# Interface substitutions in an antibody Fv directed at an ArsR-type domain

The target was an ArsR-type helix-turn-helix domain-containing protein. Its site was a largely helical surface, edged by loops and strands, that mixed charged and polar side chains with a small hydrophobic patch.

Target sequence: MKTPTMPMASELNLTTVCNALGDPVRMKIAHCLASSGEKNCSAFEVDHISKSTLSHHIKILREAGLIRPRIEGKQHFYSLRKEDLNSRFPGLVELILNTTEEYVH

Starting Fv: VH: EVQLQQSGAELVRAGSSVKMSCKASGYTFTSYYMNWVKQRPGQGLEWIGYINPGSGKTKYNEKFKGKTTLTVDKSSSTAYMQLRSLTSEDSAVYFCARALKPYSLIILAYWGQGTTLTVSS VL: DIQMTQTTSSLSASLGDRVTISCRASQDIDSDLNWYQQKPDGTVSLLIYYSYLLASGVPSRFSGSGSGTDYSLTISNLEQEDIATYFCQQTHGETATFGGGTKLEIK

Structure prediction before any mutation:
């Protein structure tokens, strides 16, 4: 079983992170994970997107270093890297938690 | 302003079922998760589960699976909770509570007034 | 399930006091911790989310802190209206769970 890649905490890049959050679907995923703990990939309730489209968004978030994967058997779980993000970009997790729909198109 | 108006107190016999309601106003009903919480007299709070009113999808606390069914009626902006096979352990106050933001699930920002259920033998 | 412990079930304090209510998780919950206030009439409201963020309309005399497994709610300048039971809640696990509550009374 291949472990999905993600950046080391020291490799986190703000512009890459901001670019990954620059999408309504990815912001919704980030907010869901910010307000809770770990989620199975199938638990993301983003209307009207295919499994392949969701997988694409997950990949972007993971490669930017926003989310941490965990594989258990054939199930893939994800969590927001809150400690790393708070350490490197103070206030970012708070911003995600406080985002309203009026600021996300 | 956000308001959650719950149905009135219920007195029901053991072994029967009950369905209580939570009517929402002041916001877009389908955009926010609706949660349900149990509080027995003199006890703490116990999370029952939530429903996404847009999709109808639910998640339950394992302890309440089989006991509880959560539903919504989009046209009336009303969430429902059905409890079945009632026992005295089901006597409690039940709250509905709306999530803080459209994408949060269980940070419970707005609470109904509660519905008192009394189960008699 | 993640267990939340509030070891102090009841607390008495005087008006104007600084009061701290503790909450401990059975595992690291990464600041996924909220605080709720239940007034004597049964009314419940959100005070704090993500361990330290103040909910809208909540007076600034309320604050939250902590990390890992240990969290606290602090009320500075205790007022009569603060008579209530305070519950912590974790949202880190699959099942959201609450602490047992701490009832605050004025001497």
């Amino acid at each position: 079983m291949k472990t999905p890649t993600m950046p080391m905490a020291s490799e986190l890049n703000l512009t890459t992170v901001c670019n990954a959050l620059g999408d309504p679907v990815r912001m919704k995923i980030a907010h869901c994970l910010a307000s809770s703990g770990e989620k199975n990939c199938s638990a993301f309730e983003v209307d009207h997107i295919s499994k392949s489209t969701l997988s694409h968004h997950i990949k972007i978030l993971r490669e930017a270093g926003l989310i941490r994967p965990r594989i258990e058997g054939k199930q893939h779980f994800y969590s927001l890297r809150k400690e790393d993000l708070n350490s490197r970009f103070p206030g970012l997790v708070e911003l995600i938690l406080n985002t309203t729909e009026e600021y996300v198109h | 302003e956000v308001q959650l108006q719950q149905s009135g107190a219920e007195l029901v016999r053991a072994g029967s079922s009950v369905k209580m309601s939570c009517k929402a106003s002041g916001y877009t009903f389908t955009s926010y998760y609706m949660n349900w919480v149990k509080q027995r007299p003199g006890q703490g709070l116990e999370w029952i589960g939530y429903i996404n009113p847009g999709s109808g999808k639910t998640k339950y606390n394992e302890k309440f699976k089989g006991k509880t069914t959560l539903t919504v009626d989009k046209s009336s902006s009303t969430a429902y909770m059905q409890l079945r096979s009632l026992t005295s352990e089901d006597s409690a106050v039940y709250f509905c509570a709306r999530a803080l933001k459209p994408y949060s699930l269980i940070i419970l920002a707005y609470w109904g007034q509660g519905t008192t259920l009394t189960v008699s033998s | 399930d993640i267990q939340m412990t509030q070891t102090t079930s009841s607390l008495s304090a005087s008006l104007g006091d600084r009061v701290t209510i503790s909450c401990r998780a059975s595992q690291d919950i990464d600041s996924d911790l909220n605080w709720y206030q239940q007034k004597p009439d049964g009314t419940v409201s959100l005070l704090i989310y993500y361990s330290y963020l103040l909910a809208s309309g909540v007076p600034s005399r309320f604050s939250g802190s902590g990390s890992g497994t240990d969290y606290s709610l602090t009320i500075s300048n205790l007022e009569q209206e603060d008579i209530a039971t305070y519950f912590c809640q974790q949202t880190h696990g699959e099942t959201a769970t609450f602490g047992g509550g701490t009832k605050l009374e004025i001497k």

All structures and binding outcomes here were computed, and none was measured experimentally. Binder residues carry H: or L: for the heavy or light chain, and target residues have no prefix. Numbering is sequential along each chain. Each design was built on, and compared with, the best so far, called the incumbent.

## The H31 face and the K82 region

Design 1 combined Y to D at position H:103, D to E at L:28 and Y to H at L:49, and predicted affinity was lower. In the starting Fv, H:Y103 lay against K28 and H31, L:Y49 hydrogen-bonded to N98, and L:D28 had no stable partner. The variant could not be placed reliably, so a cost from removing either tyrosine was only an inference.

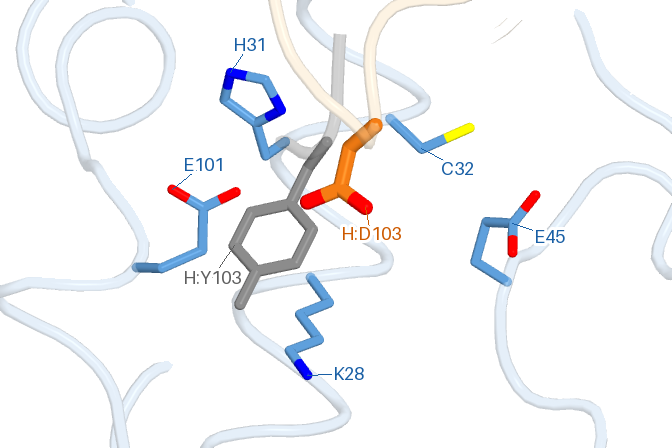
Y to D at H:103, with the old side chain gray, the new one orange, and target residues including K28 and H31 blue. Here and below, any dashes link polar atoms that lie close in one sampled model; the text goes by what most predictions agree on, which may be fewer bonds.

Design 2 changed K to R at position H:101, P to R at H:102 and I to G at H:107, with a large predicted loss. The original residues had touched H31 and N98, E101, and S35, respectively. No dependable complex emerged. Removing a proline and adding a glycine may have loosened CDR-H3.

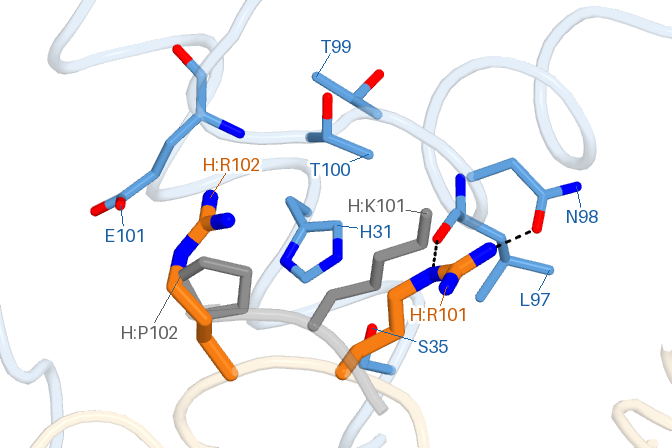
K to R at H:101 and P to R at H:102, near H31, N98 and E101.

In design 3, K to D at position H:101 and D to N at L:30 made the modelled interaction much weaker. H:K101 had rested on H31 and N98, and L:D30 on K82. The new geometry was uncertain, although aspartate lacks the long aliphatic stem that lysine offers for packing.

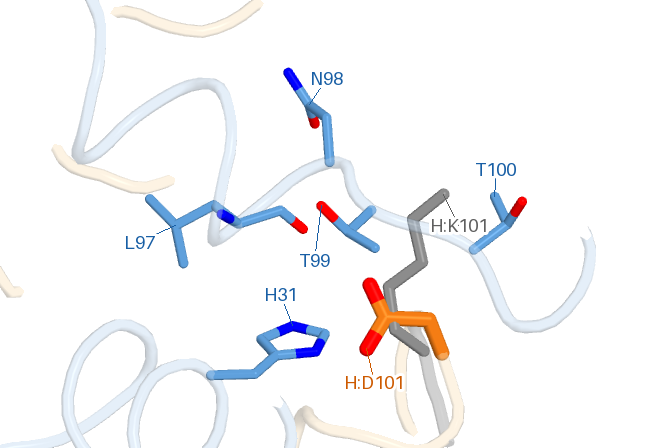
K to D at H:101, overlaid on the incumbent's pose beside H31 and N98.

Design 4, with K to T at position H:101 and Y to D at L:50, was predicted to diminish binding sharply. Besides shortening the lysine, it removed a tyrosine that covered K82, V93 and L97 and hydrogen-bonded to N86. A carboxylate probably suited that partly hydrophobic patch poorly, but no reliable structure confirmed this.

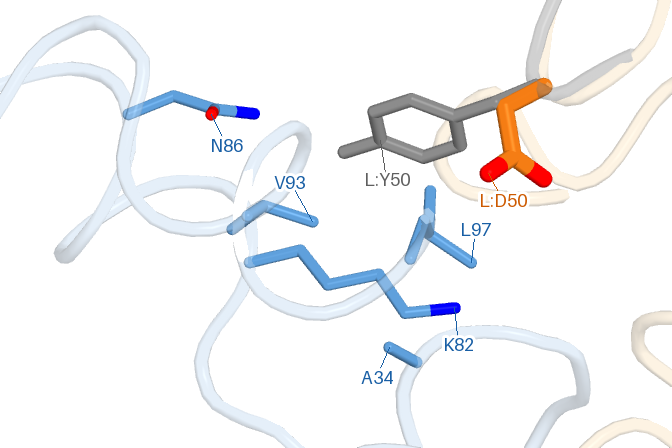
Y to D at L:50, overlaid on the incumbent's pose beside K82, N86, V93 and L97.

Design 5 introduced Y to S at position H:33, S to F at H:104 and D to S at L:30. Predicted affinity was far lower. H:Y33 had hydrogen-bonded to E45, H:S104 had grazed H31 and S35, and L:D30 had met K82. With the variant's placement unresolved, lost reach toward E45 and crowding by phenylalanine both remained plausible.

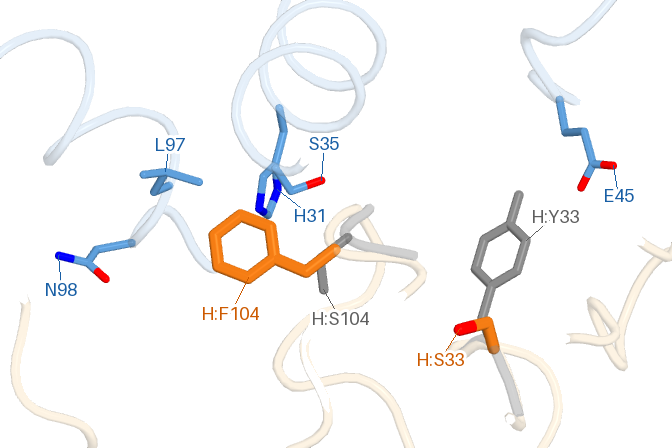
S to F at H:104 and Y to S at H:33, overlaid on the incumbent's pose with H31, S35 and E45.

Design 6 carried D to E at positions L:28 and L:32 and Y to K at L:52, and gave a large predicted loss. Of the original residues, only L:D32 had a firm contact, a salt bridge to K82, while L:Y52 skimmed E94. The variant had no well-defined contacts to explain the result.

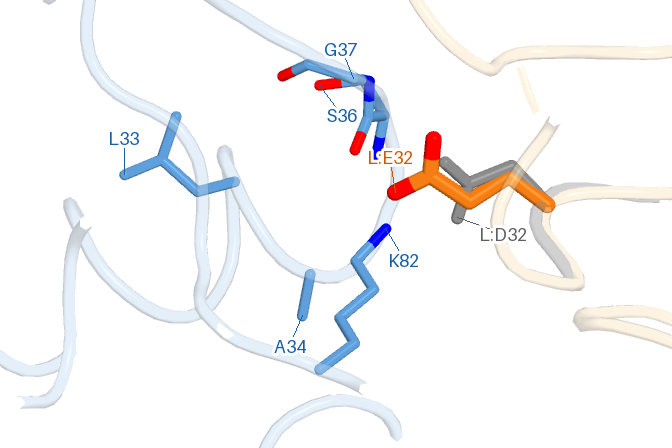
D to E at L:32, overlaid on the incumbent's pose near G37 and K82.

## The E38 loop and the light-chain contacts

Design 7 changed D to N at position L:30, G to R at L:93 and T to A at L:95, and the modelled interaction became stronger. L:N30 stayed against K82 and added a hydrogen bond to the L80 backbone. Where glycine had made no lasting contact, L:R93 formed a salt bridge with E38, despite the like charge of nearby R70. Position L:95 remained unengaged. Elsewhere, H:L105 gained a backbone hydrogen bond to S36, and bonding to the target backbone moved from L:T91 toward E38 through L:H92. The new polar contacts probably helped, and all three substitutions were carried forward.

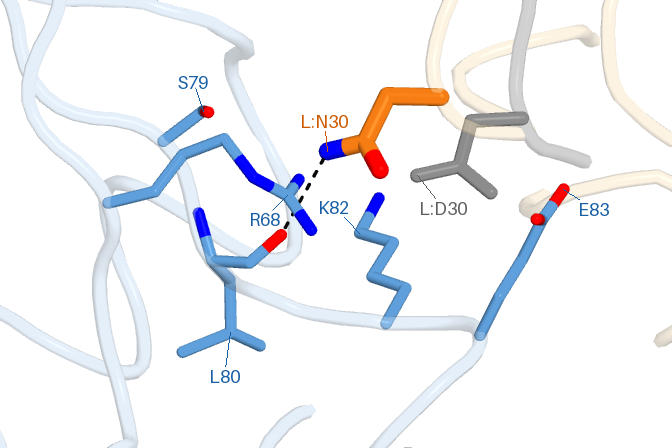
D to N at L:30, with R68, L80 and K82.

Design 8, with I to Y at position H:107 and Y to I at L:50, was predicted to boost binding. H:Y107 kept the S35 contact and hydrogen-bonded to the A34 backbone. L:I50 retained K82 and L97 but gave up V93 and N86. The Fv shifted, letting L:Y52 hydrogen-bond to N86 and the L:S31 backbone to E83, so the benefit may have come from reseating. This design became the incumbent.

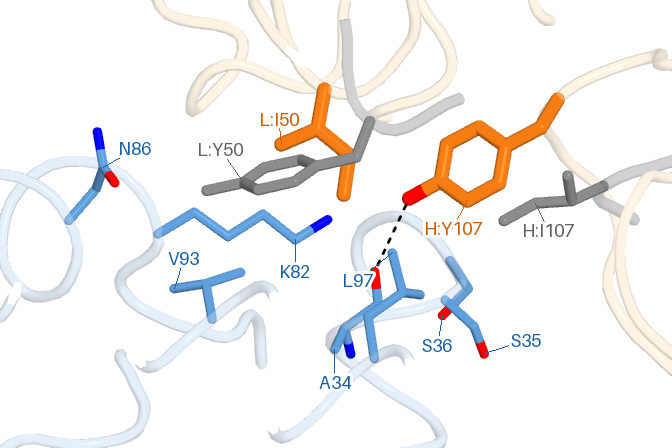
Y to I at L:50 and I to Y at H:107, with A34, S35, K82 and L97.

In design 9, D to E at position L:32 and R to N at L:93 left predicted affinity about the same. Glutamate preserved the K82 salt bridge, whereas L:N93 lost hold of E38. A new salt bridge between L:D28 and R68 may have compensated. The incumbent was retained.

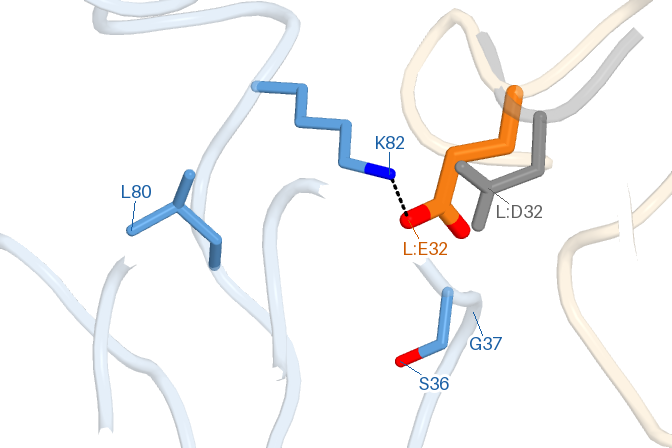
D to E at L:32, with G37, L80 and K82.

Design 10 combined K to S at position H:101, D to N at L:32 and R to S at L:93, greatly weakening the modelled interaction. The replaced side chains had supplied a hydrogen bond to N98 and salt bridges to K82 and E38. No trustworthy arrangement was found, perhaps because these charges were removed together.

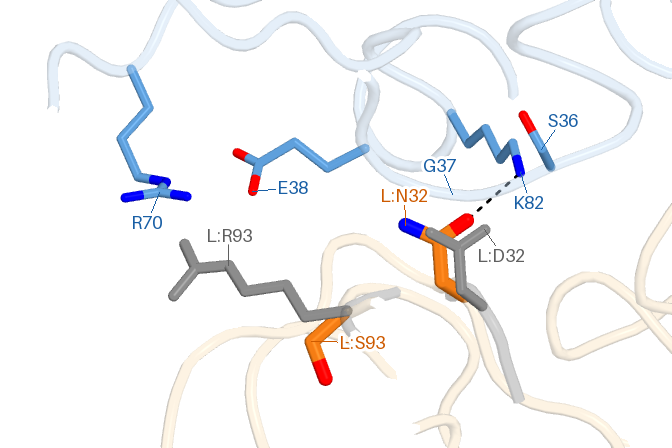
D to N at L:32 and R to S at L:93, with E38, R70 and K82.

## CDR-H3 and the surfaces around S36 and L97

Design 11 changed L to R at position H:100 and Y back to I at H:107, producing a predicted gain. Unlike the unengaged leucine, H:R100 hydrogen-bonded to N98 and the L97 backbone, a role suited to a long side chain rich in donors. H:I107 kept S35 but lost the A34 bond, while H:Y103 gained contacts with K28 and E101. Arginine was the likelier contributor, though it was not tested alone. Both substitutions were kept.

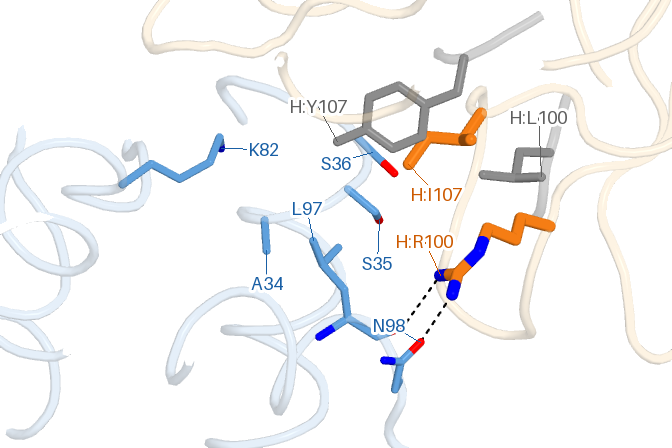
Y to I at H:107 and L to R at H:100, with A34, S35, L97 and N98.

Design 12 introduced A to T at position H:99, I to F at H:106 and Y to F at L:52, and predicted affinity was higher. Position H:99 still made no stable contact, and H:F106 lay against S36 as isoleucine had. L:F52 stayed on N86 without the hydrogen bond, and L:N30 gained one to R68. These modest differences did not clearly explain the gain. The design became the incumbent.

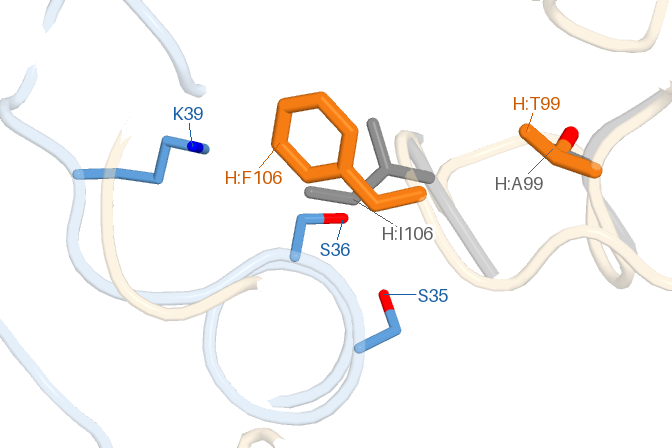
I to F at H:106 and A to T at H:99, with S35, S36 and K39.

Design 13, with Y to W at position H:33, L to R at L:53 and H to M at L:92, was predicted to diminish binding greatly. H:W33 touched E45 without tyrosine's hydrogen bond. L:R53 added an E94 salt bridge and an N86 hydrogen bond to leucine's packing, and L:M92 preserved the backbone bond to E38. The losses, which included the contacts of H:F106 with S36 and L:N30 with R68, may have outweighed these additions.

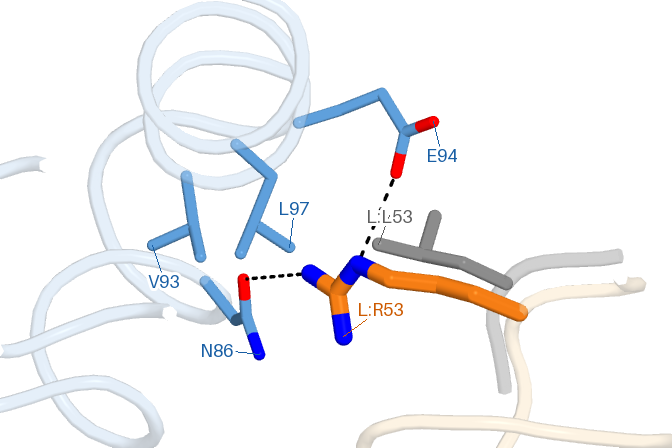
L to R at L:53, with N86, E94 and L97.

In design 14, R to N at position H:100 and R to W at L:93 lowered predicted affinity markedly. The shorter H:N100 no longer reached L97 or N98, and L:W93 leaned on R70 instead of pairing with E38. Losing both arginines' polar contacts was a plausible cause.

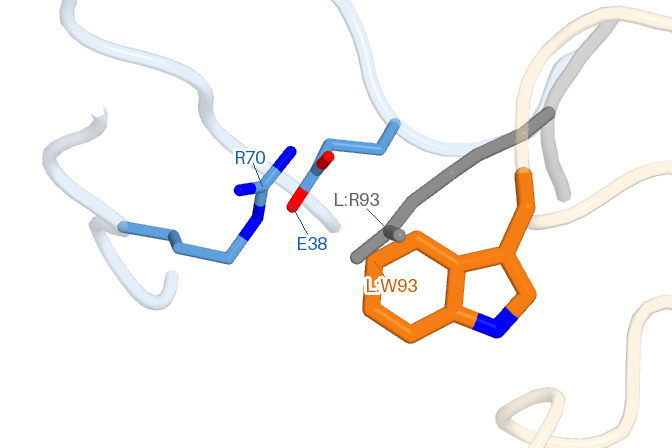
R to W at L:93, with E38 and R70.

Design 15 changed S to D at position H:104, I to F at H:107 and R to F at L:93, and the modelled interaction was far weaker. H:D104 remained marginal, and H:F107 reached L97 as well as S35, but L:F93 could not maintain the E38 salt bridge. L:I50 lost L97 and H:L105 lost its S36 bond, suggesting that the substitutions disturbed neighbouring contacts.

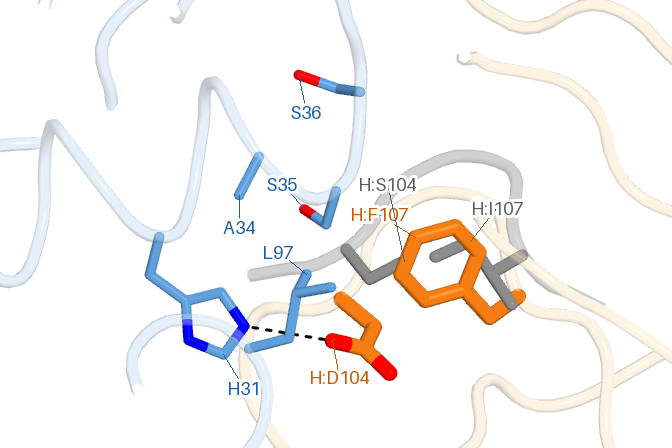
I to F at H:107 and S to D at H:104, with H31, S35 and L97.

## K82 and the surrounding polar contacts

Design 16 carried L to I at position H:105, D to P at L:32 and Y to R at L:49, with a steep predicted loss. H:L105 had engaged S36, L:D32 had paired with K82, and L:Y49 had only brushed L97 and N98. The new binding mode was unclear, but proline cannot form that salt bridge and may have distorted CDR-L1.

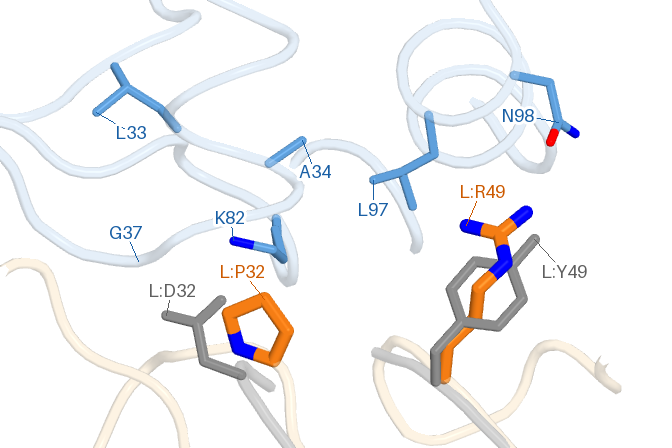
D to P at L:32 and Y to R at L:49, overlaid on the incumbent's pose with K82, L97 and N98.

Design 17 combined P to K at position H:102, I to Y at L:50 and R to G at L:93. Predicted affinity fell substantially. H:K102 paired with E101 where proline had been unengaged, and L:Y50 regained V93 and N86. However, the E38 salt bridge disappeared, as did the bonds from H:Y103 to E101 and H:L105 to S36. The new contacts apparently did not make up for those lost.

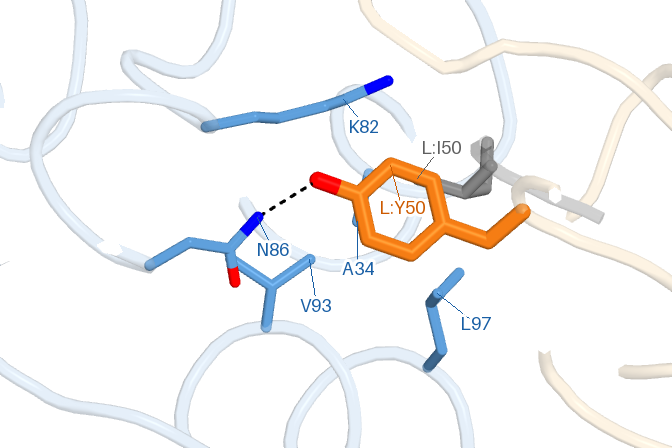
I to Y at L:50, with K82, N86, V93 and L97.

In design 18, Y to K at position H:33, K to S at H:101 and D to Q at L:32 weakened the modelled interaction. H:K33 turned the E45 hydrogen bond into a salt bridge, while L:Q32 made the opposite exchange at K82. H:S101 hydrogen-bonded to H31 but left N98. Reduced packing there, or the missing charge opposite K82, may have been responsible.

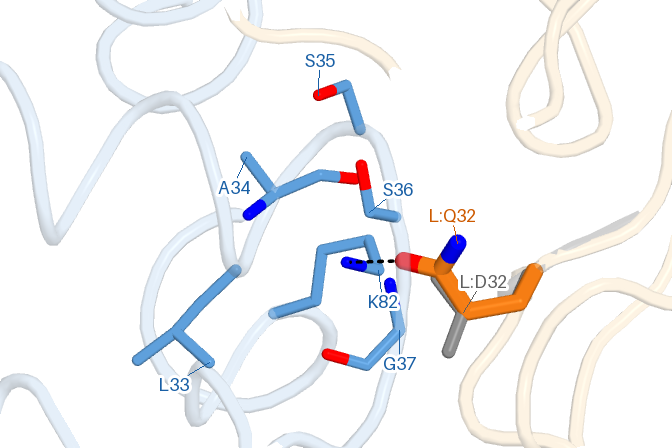
D to Q at L:32, with G37 and K82.

## The interface as a whole

Design 12 was the best overall, with far higher predicted affinity than the starting Fv. It differed from the start by H:T99, H:R100, H:F106, L:N30, L:I50, L:F52, L:R93 and L:A95.

Final Fv: VH: EVQLQQSGAELVRAGSSVKMSCKASGYTFTSYYMNWVKQRPGQGLEWIGYINPGSGKTKYNEKFKGKTTLTVDKSSSTAYMQLRSLTSEDSAVYFCARTRKPYSLFILAYWGQGTTLTVSS VL: DIQMTQTTSSLSASLGDRVTISCRASQDINSDLNWYQQKPDGTVSLLIYISFLLASGVPSRFSGSGSGTDYSLTISNLEQEDIATYFCQQTHREAATFGGGTKLEIK

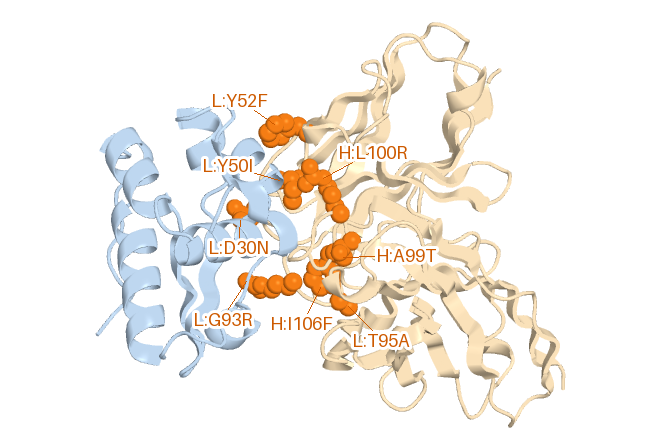
The final complex, with the target pale blue, the binder pale orange, and side chains that differ from the start as orange spheres.

Because substitutions always came in groups, preferences at single positions remained inferences. On the light chain, the predictions favored an acid at L:32 opposite K82, an amide at L:30 for R68 and the L80 backbone, and hydrophobic residues at L:50 and L:52. They also favored arginine at L:93 opposite E38, although asparagine was tolerated in one combination.

On the heavy chain, the predictions favored arginine at H:100 for L97 and N98, lysine at H:101 across H31 and N98, and tyrosines at H:33 and H:103 for E45 and E101. Hydrophobic side chains at H:105 to H:107 covered S35 and S36.

The predictions disfavored combinations that neutralized L:32, shortened H:100 or H:101, or put an acid at L:50. They also argued against adding salt bridges at the expense of established hydrogen bonds and packing.